The target is an HTH LysR-type domain-containing protein from Gammaproteobacteria.

Target sequence: MDLRQLDAFLATLRTGSITGASRALAISQPNVARLIKELERSVGFALFVRNGCGIASTVEGRRFGDAVMTRLKRASG

Starting nanobody, numbered sequentially along the chain: QVQLVESGGGSVQPGESLRLSCQASGRGSVFLVMAWYRQAPGKQRELVARIAVFGLKKYGDSAWGRFTISRDNTRNTVYLQMTSLNVEDTAVYYCNGDDFGDVPNPDDYPYWGRGTQVTVSS

Predicted starting complex, target first:
Amino acid sequence: MDLRQLDAFLATLRTGSITGASRALAISQPNVARLIKELERSVGFALFVRNGCGIASTVEGRRFGDAVMTRLKRASG
Amino acid sequence: QVQLVESGGGSVQPGESLRLSCQASGRGSVFLVMAWYRQAPGKQRELVARIAVFGLKKYGDSAWGRFTISRDNTRNTVYLQMTSLNVEDTAVYYCNGDDFGDVPNPDDYPYWGRGTQVTVSS
């Protein structure tokens, strides 16, 4: 698991879109999408589903995101 | 109240190095993205470097392999190591933090420091 995959995941989760994540990280939209696909393969479950022109997190994606964010809050404290 | 405080600026001669630091305080979580921007007199503010919370980095054209961004999430601090400085690097350097979540006050978005002056002159 590449740590860049986690950055792409968090950016997408927080901005709600591949486009938003692309702007936030200053990397291309295809690169964001690729990093997310690689992370999903690594963890063994989907983190997002497509819904027309947007994306939504899965139940597993929300749980994974909450765990990551909890560690970041503890790390800053 | 969220604060970003830059340090490490100063006057140096061409070819020398400086290390800038920026510490965020007043919040319970790290920023998902931290960045350095710079603005020279009469010029537009430009991105120098950006680093995401898990280390994904992007450098602006001005860095040209001479600058390295890093962060310490346990201290909520971002650094900019600048080497091989030249007179065109003279500018005020600004720290920026970005949090795509719920920003409770629009006046706090985006989060910027006051800046630190870097002057390169012979």
């Amino acid at each position: 698991m590449d740590l860049r995959q986690l950055d792409a995941f968090l950016a997408t989760l927080r901005t709600g879109s591949i486009t938003g994540a692309s702007r936030a990280l200053a990397i291309s939209q295809p690169n964001v999408a690729r990093l997310i696909k690689e992370l999903e393969r690594s963890v063994g479950f989907a983190l997002f589903v497509r819904n027309g022109c947007g994306i939504a997190s899965t139940v597993e994606g929300r749980r994974f995101g909450d765990a990551v964010m909890t560690r970041l809050k503890r790390a800053s404290g | 109240q969220v604060q970003l405080v830059e340090s490490g600026g100063g006057s140096v001669q061409p070819g020398e190095s400086l290390r800038l630091s920026c510490q965020a305080s007043g919040r319970g979580s790290v920023f998902l993205v931290m960045a350095w921007y710079r603005q020279a007199p009469g010029k537009q503010r430009e991105l120098v470097a950006r680093i995401a919370v898990f280390g994904l980095k992007k450098y602006g054209d001005s860095a040209w392999g001479r600058f390295t961004i890093s962060r310490d999430n346990t201290r909520n601090t971002v650094y900019l190591q600048m080497t091989s400085l030249n007179v065109e690097d003279t500018a005020v350097y600004y720290c920026n933090g970005d949090d795509f979540g719920d920003v409770p006050n629009p006046d706090d978005y985006p989060y910027w420091g006051r800046g630190t002056q870097v002057t390169v002159s012979s």

Every structure and binding outcome here comes from computation rather than experiment.

The first step makes F31D and D107G, and predicted affinity for the target worsens. The binder's Phe31, in CDR1, has no stable contact, whereas Asp31 forms a salt bridge and a backbone hydrogen bond with the target's Arg14 and rests against Met69. Position 107 in CDR3 stays clear of the target either way. The binder's Leu32 loses its contact with Arg14, which may offset the new charge pair.

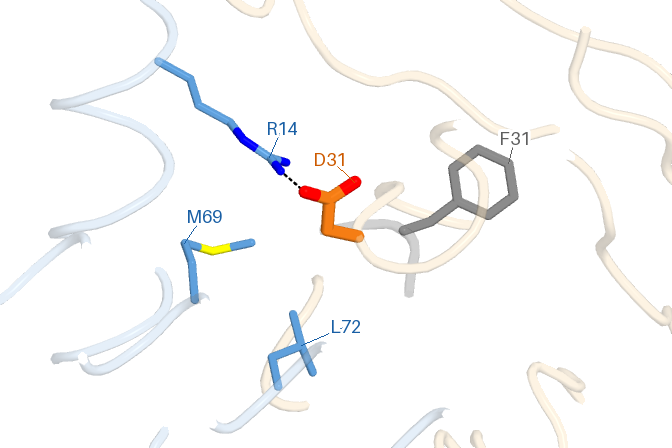
F31D near the target's Arg14, Met69 and Leu72, with the old side chain gray, the new one orange and target residues blue. Here and below, any dashes link polar atoms that lie close in one sampled model; the text counts only contacts that most of the models share.

With F54S and D99I introduced, predicted affinity falls sharply, and the complex has no reliable pose. In the baseline, CDR2's Phe54 lies against the target's Leu3, Leu6, Asp7, Leu10, Val68 and Leu72, while CDR3's Asp99 pairs with the target's Arg14. Serine gives up the ring and isoleucine gives up the charge, so either edit could be responsible.

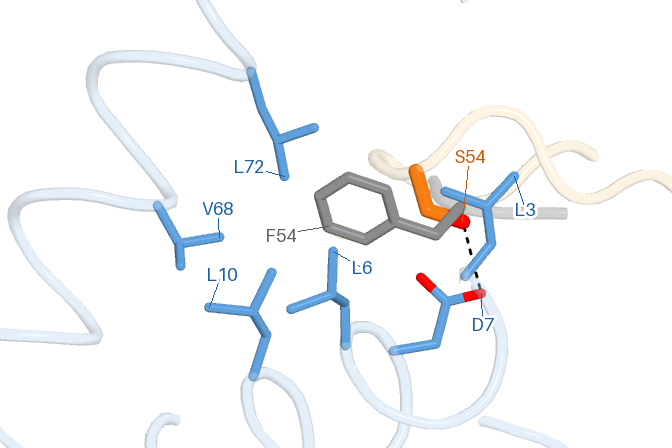
F54S with the target's Leu3, Leu6, Asp7, Leu10, Val68 and Leu72.

S29I with L56F is likely detrimental to binding, relative to the baseline. In CDR1, Ser29 only grazes the target's Lys73 and Ser76, and isoleucine finds no lasting partner. In CDR2, Phe56 keeps leucine's contacts with the target's Arg4, Asp7 and Ile27 and adds Leu25. The binder's Phe31 gains contacts too, but its Leu32 leaves Arg14 and its Phe54 leaves Leu3. The larger ring may be displacing its neighbors.

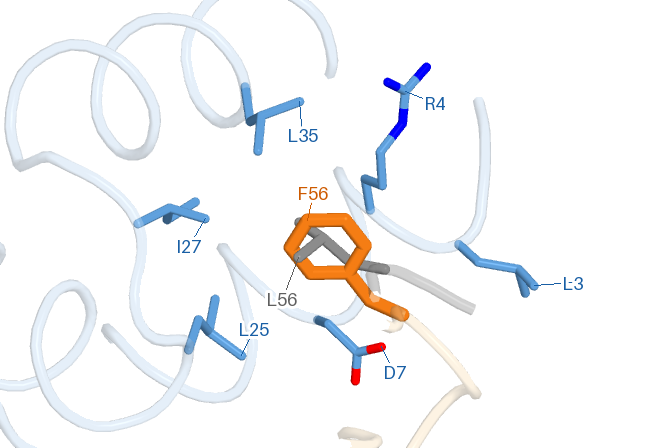
L56F among the target's Leu3, Arg4, Asp7, Leu25, Ile27 and Leu35.

Next come D99Q and F100S, both in CDR3, and the variant underperforms the baseline in predicted binding. Gln99 makes a backbone hydrogen bond to the target's Arg14, but its neutral side chain cannot replace the salt bridge. Phe100 covers the target's Thr15 and Ala24, whereas the small serine just brushes Arg14. Both losses plausibly contribute.

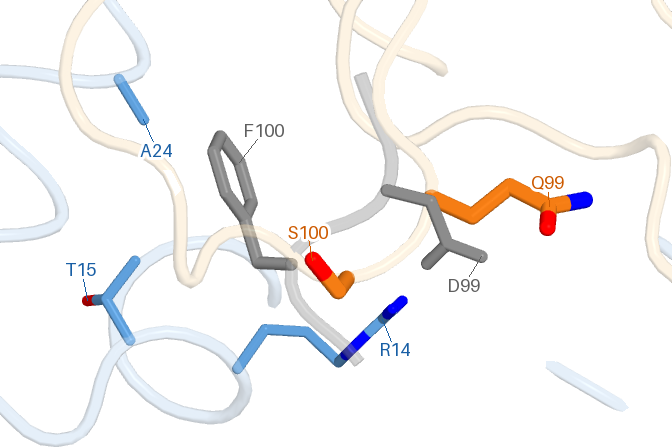
D99Q and F100S beside the target's Arg14, Thr15 and Ala24.

The next step combines V33L, A52V and V53Y. Predicted affinity worsens greatly, and no dependable pose emerges. In the baseline, CDR1's Val33 skims the target's Ala24 and Leu25. In CDR2, Ala52 sits against the target's Asp7, and Val53 hydrogen-bonds to it through the backbone while touching Leu72. All three edits add bulk, so crowding is a reasonable guess.

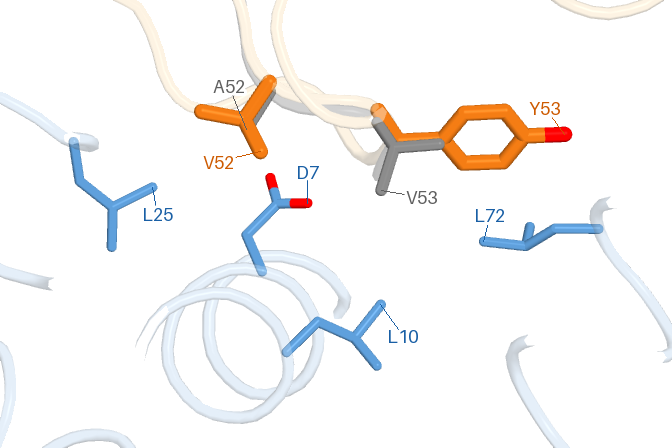
A52V and V53Y with the target's Asp7, Leu10, Leu25 and Leu72.

With L32D and D99S in place, computed affinity falls. The salt bridge to the target's Arg14 effectively changes loops: Asp32 in CDR1 forms one where leucine simply packed, while Ser99 in CDR3 loses touch with the target. The binder's Phe100 also picks up the target's Ala11. The result suggests that it matters where the negative charge comes from, or that Leu32's nonpolar surface is missed.

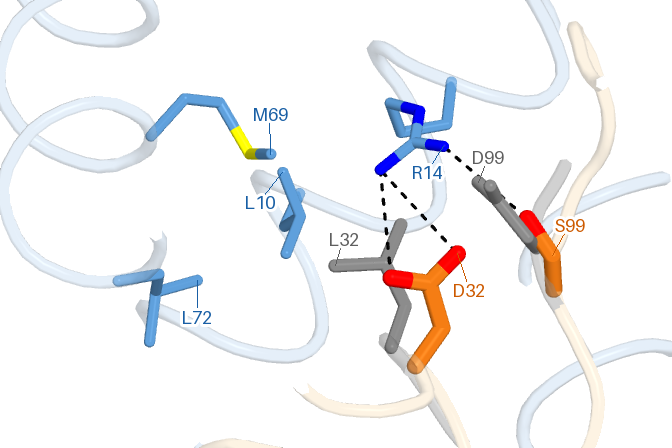
L32D and D99S near the target's Leu10, Arg14, Met69 and Leu72.

Together, G28V, F54I and F100R are likely to be very detrimental to binding, and the binder's placement becomes uncertain. Gly28 in CDR1 donates or accepts a backbone hydrogen bond with the target's Ser76 in the baseline, and valine would restrict that backbone. Ile54 puts a branched side chain where a flat ring meets the target's leucines, and Arg100 brings positive charge toward a surface that already carries Arg14. The three effects cannot be separated.

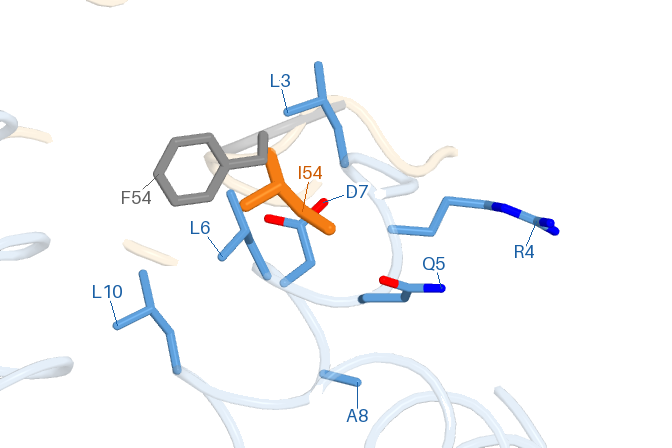
F54I, laid onto the baseline's pose, beside target residues Leu3 through Ala8 and Leu10.

The pair A52H and D99Y falls far short of the baseline in predicted binding, again without a credible pose. Histidine needs much more room than Ala52, which sits right against the target's Asp7. Tyrosine at 99 removes the charge that pairs with the target's Arg14. Either change might unseat the binder.

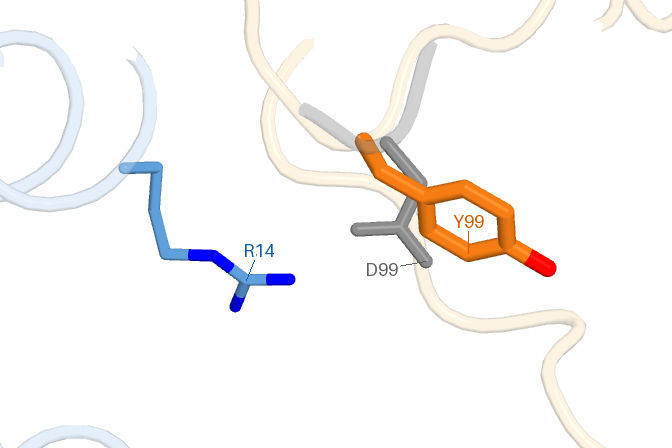
D99Y, laid onto the baseline's pose, next to the target's Arg14.

The next edits are S29V, L32S and F54L. Predicted affinity drops steeply, with no trustworthy arrangement of the two chains. Ser29 contributes little contact to the baseline, but Leu32 leans on the target's Arg14, and serine offers far less surface for that. Leucine keeps position 54 hydrophobic, which is evidently not enough to preserve the pose in this combination.

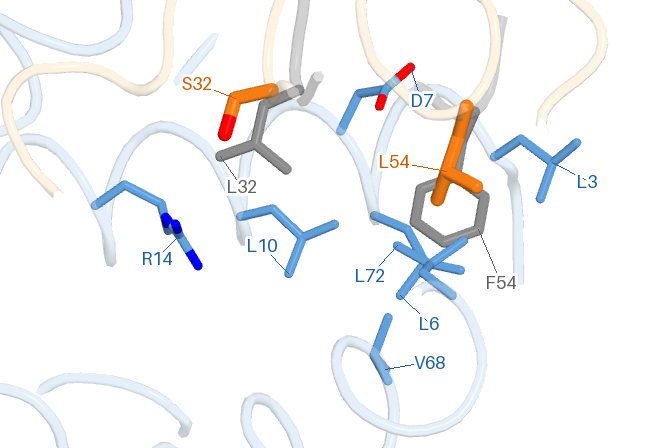
F54L and L32S with the target's Leu3, Leu6, Asp7, Leu10, Arg14, Val68 and Leu72.

With F54W and G101L introduced, predicted affinity falls a long way, and the pose is unresolved. Tryptophan may be too large for the space Phe54 occupies beside the target's Leu6 and Leu10. Gly101 in CDR3 hardly meets the target's Arg14, but leucine could change how that loop bends next to the binder's Asp99 and Phe100.

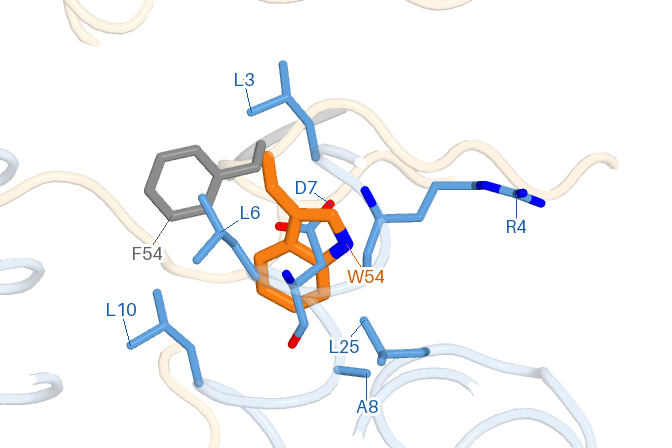
F54W, laid onto the baseline's pose, among the target's Leu3, Arg4, Leu6, Asp7, Ala8, Leu10 and Leu25.

L56S with D108Y is likely beneficial for binding, and both edits carry forward into a new baseline. Ser56 gives up leucine's contacts with the target's Arg4 and Ile27. It keeps the backbone hydrogen bond to Asp7 and adds one from its side chain, a hydroxyl being a natural partner for a carboxylate. In CDR3, Tyr108 just reaches the target's Arg14 where aspartate had no steady contact, while the binder's Leu32 slips off that arginine. The added hydrogen bond is an appealing explanation, though the tyrosine may share the credit.

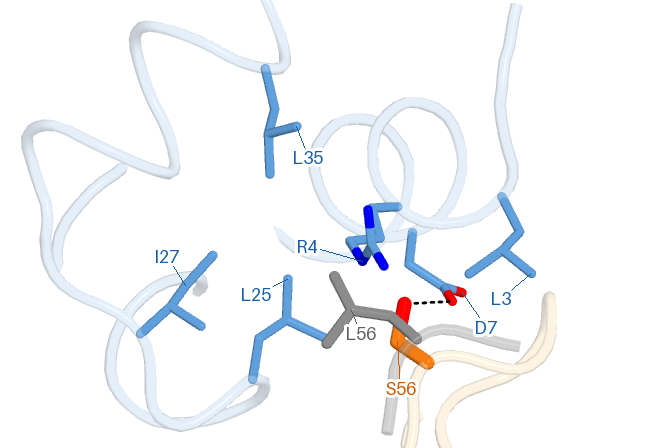
L56S with the target's Leu3, Arg4, Asp7, Leu25, Ile27 and Leu35.

V30T and F54R greatly underperform this new baseline in predicted binding, and no convincing pose is found. Val30 in CDR1 now has only a glancing contact with the target's Arg14, so threonine has little to disturb directly. Arginine at 54 would put a charge among the target's Leu3, Leu6, Leu10 and Val68. That looks like the likelier problem, even with Asp7 nearby.

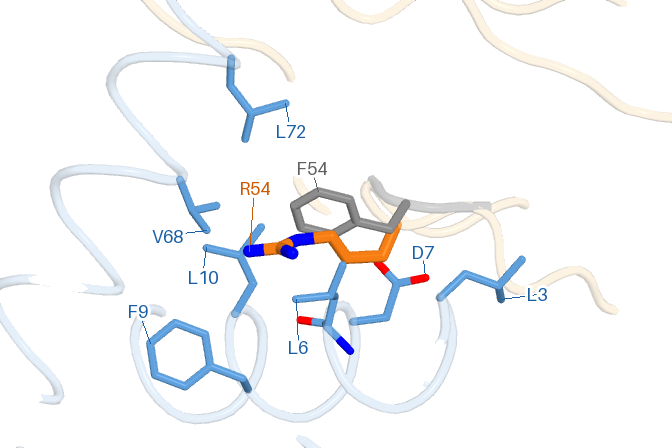
F54R, laid onto the baseline's pose, beside the target's Leu3, Leu6, Asp7, Phe9, Leu10, Val68 and Leu72.

The next step makes F100I and Y108F in CDR3. Predicted affinity worsens markedly. In the baseline, Phe100 rests on the target's Arg23 and Ala24, but Ile100 meets Met69 instead, which suggests a rearranged interface. Position 108 still only grazes the target's Arg14. The binder's Val30 and Leu32 gain contacts, yet its Val53 leaves Leu10 and its Asp99 loses the salt bridge. The ring at 100 may help hold CDR3 in position.

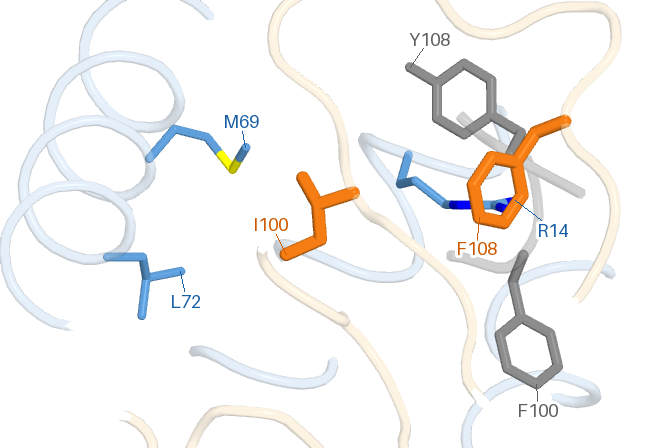
F100I and Y108F near the target's Arg14, Met69 and Leu72, with the old binder laid onto the new pose.

With F31D, V33I and G101N introduced, computed affinity falls heavily. Asp31 again pairs with the target's Arg14 and touches Met69. Ile33 meets the target's Ala24 just as valine does, and Asn101 makes only faint contact with Arg14. Despite some new packing elsewhere, the binder's Asp99 loses its salt bridge and its Leu32 comes off Leu10 and Ala11. Asp31 may be competing for the arginine rather than reinforcing the hold on it.

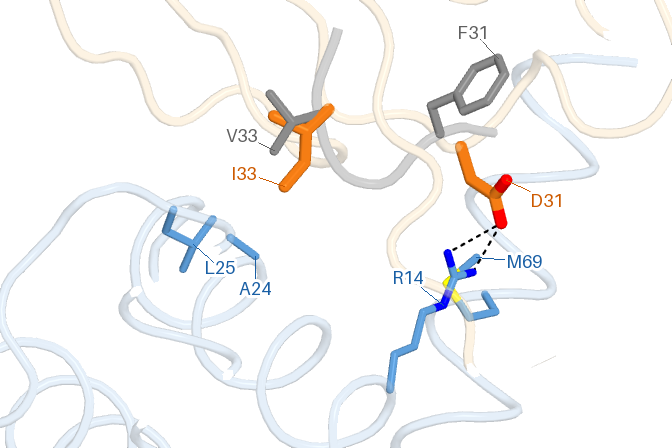
F31D and V33I with the target's Arg14, Ala24, Leu25 and Met69.

F31L with V53L is likely to be strongly detrimental to binding. Leu31 scarcely reaches the target's Arg14. Leu53 extends valine's contact with the target's Leu10 to Met69 and Leu72, but loses the backbone hydrogen bond to Asp7. The binder's Arg50 also loses its hydrogen bond to the Ala24 backbone, while its Leu32 and Phe54 leave Leu10 and Leu3, respectively. The longer side chain may push CDR2 out of place, trading hydrogen bonds for hydrophobic contact.

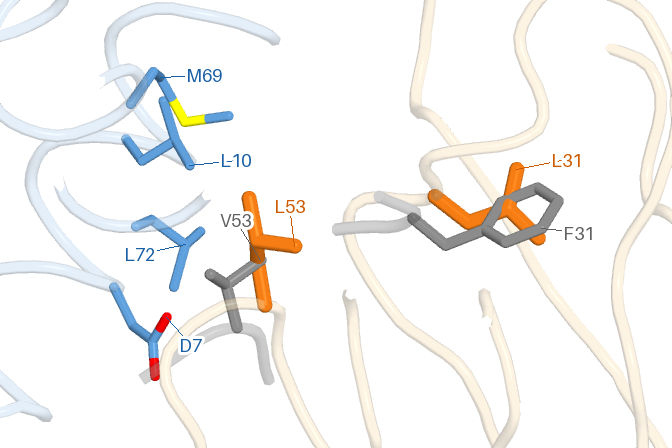
V53L and F31L near the target's Asp7, Leu10, Met69 and Leu72.

G55R with G101S roughly matches the baseline in predicted binding, and neither edit is kept. Position 55 in CDR2 hydrogen-bonds to the target's Asp7 through its backbone, which arginine does as well as glycine, without adding a salt bridge. Ser101 merely brushes the target's Arg14. The binder's Arg50 gains a hydrogen bond to the Arg23 backbone while its Phe54 loses Leu10, and these changes may cancel.

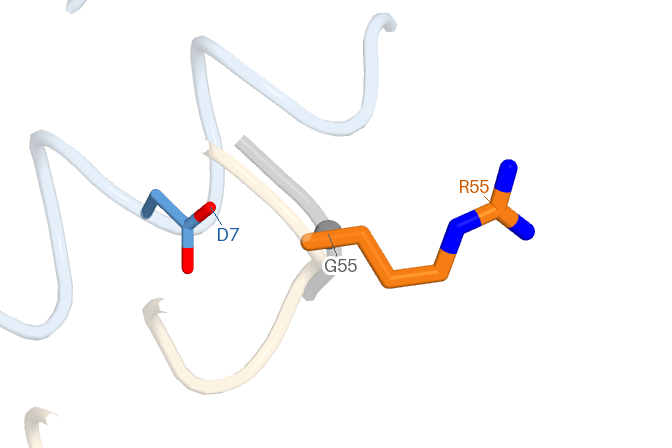
G55R beside the target's Asp7.

The next edits are V30I, F54A and D102R. Predicted affinity improves, and all three are kept. Ile30 settles against the target's Met69 and Lys73, where valine only grazed Arg14. Ala54 gives up the target's Leu3, Leu10 and Val68 but retains Leu6 and Asp7, including the backbone hydrogen bond. In CDR3, position 102 trades a salt bridge with the target's Arg23 for a hydrogen bond to the Thr15 backbone.

The binder's Leu32 loses Leu10 but regains Arg14, its Val53 reaches Met69, and its Ser56 touches Arg4. A smaller residue at 54 may let the loops seat differently, although no edit is tested alone. The ring is clearly dispensable here, and the contacts do not explain why the alanine variant succeeds where the serine one loses its pose; the companion edits and the baseline both differ.

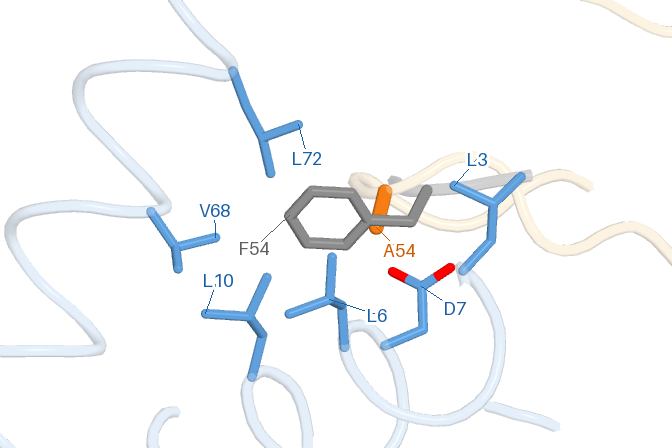
F54A with the target's Leu3, Leu6, Asp7, Leu10, Val68 and Leu72.

This design is the best overall, carrying V30I, F54A, L56S, D102R and D108Y. It is predicted to bind far better than the starting nanobody, with a confidently modelled interface.

Final sequence: QVQLVESGGGSVQPGESLRLSCQASGRGSIFLVMAWYRQAPGKQRELVARIAVAGSKKYGDSAWGRFTISRDNTRNTVYLQMTSLNVEDTAVYYCNGDDFGRVPNPDYYPYWGRGTQVTVSS

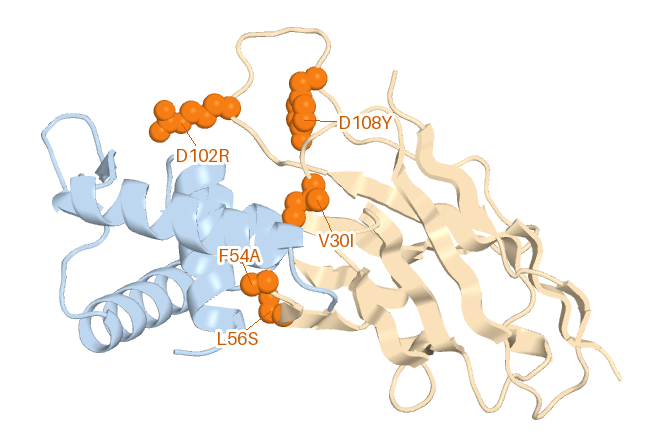
The final complex, with the target pale blue, the binder pale orange and side chains that differ from the start as orange spheres.

The predictions favor a compact CDR2 wrapped around the target's Asp7, with backbone hydrogen bonds from binder positions 53 to 56, small residues at 52 and 54, valine at 53 and a serine hydroxyl at 56. They also favor Asp99 as the partner for the target's Arg14, with Leu32 alongside and an aromatic Phe100 against Ala24. Ile30 and Val53 supply moderate hydrophobic bulk near the target's Met69. Around the edges, the binder's Arg50, Lys58 and Arg102 hydrogen-bond to the target backbone at Ala24, Ala26 and Thr15, while framework residues Asp72 and Thr74 meet its C-terminal end.

The predictions disfavor variants that enlarge positions 52, 53 or 56, put tryptophan or arginine at 54, replace Asp99 or Phe100, or add an aspartate at 31 or 32. Since the edits all come in groups, these are leanings, but extra contacts repeatedly fail to pay off when the binder's hold on the target's Asp7 or Arg14 is disturbed.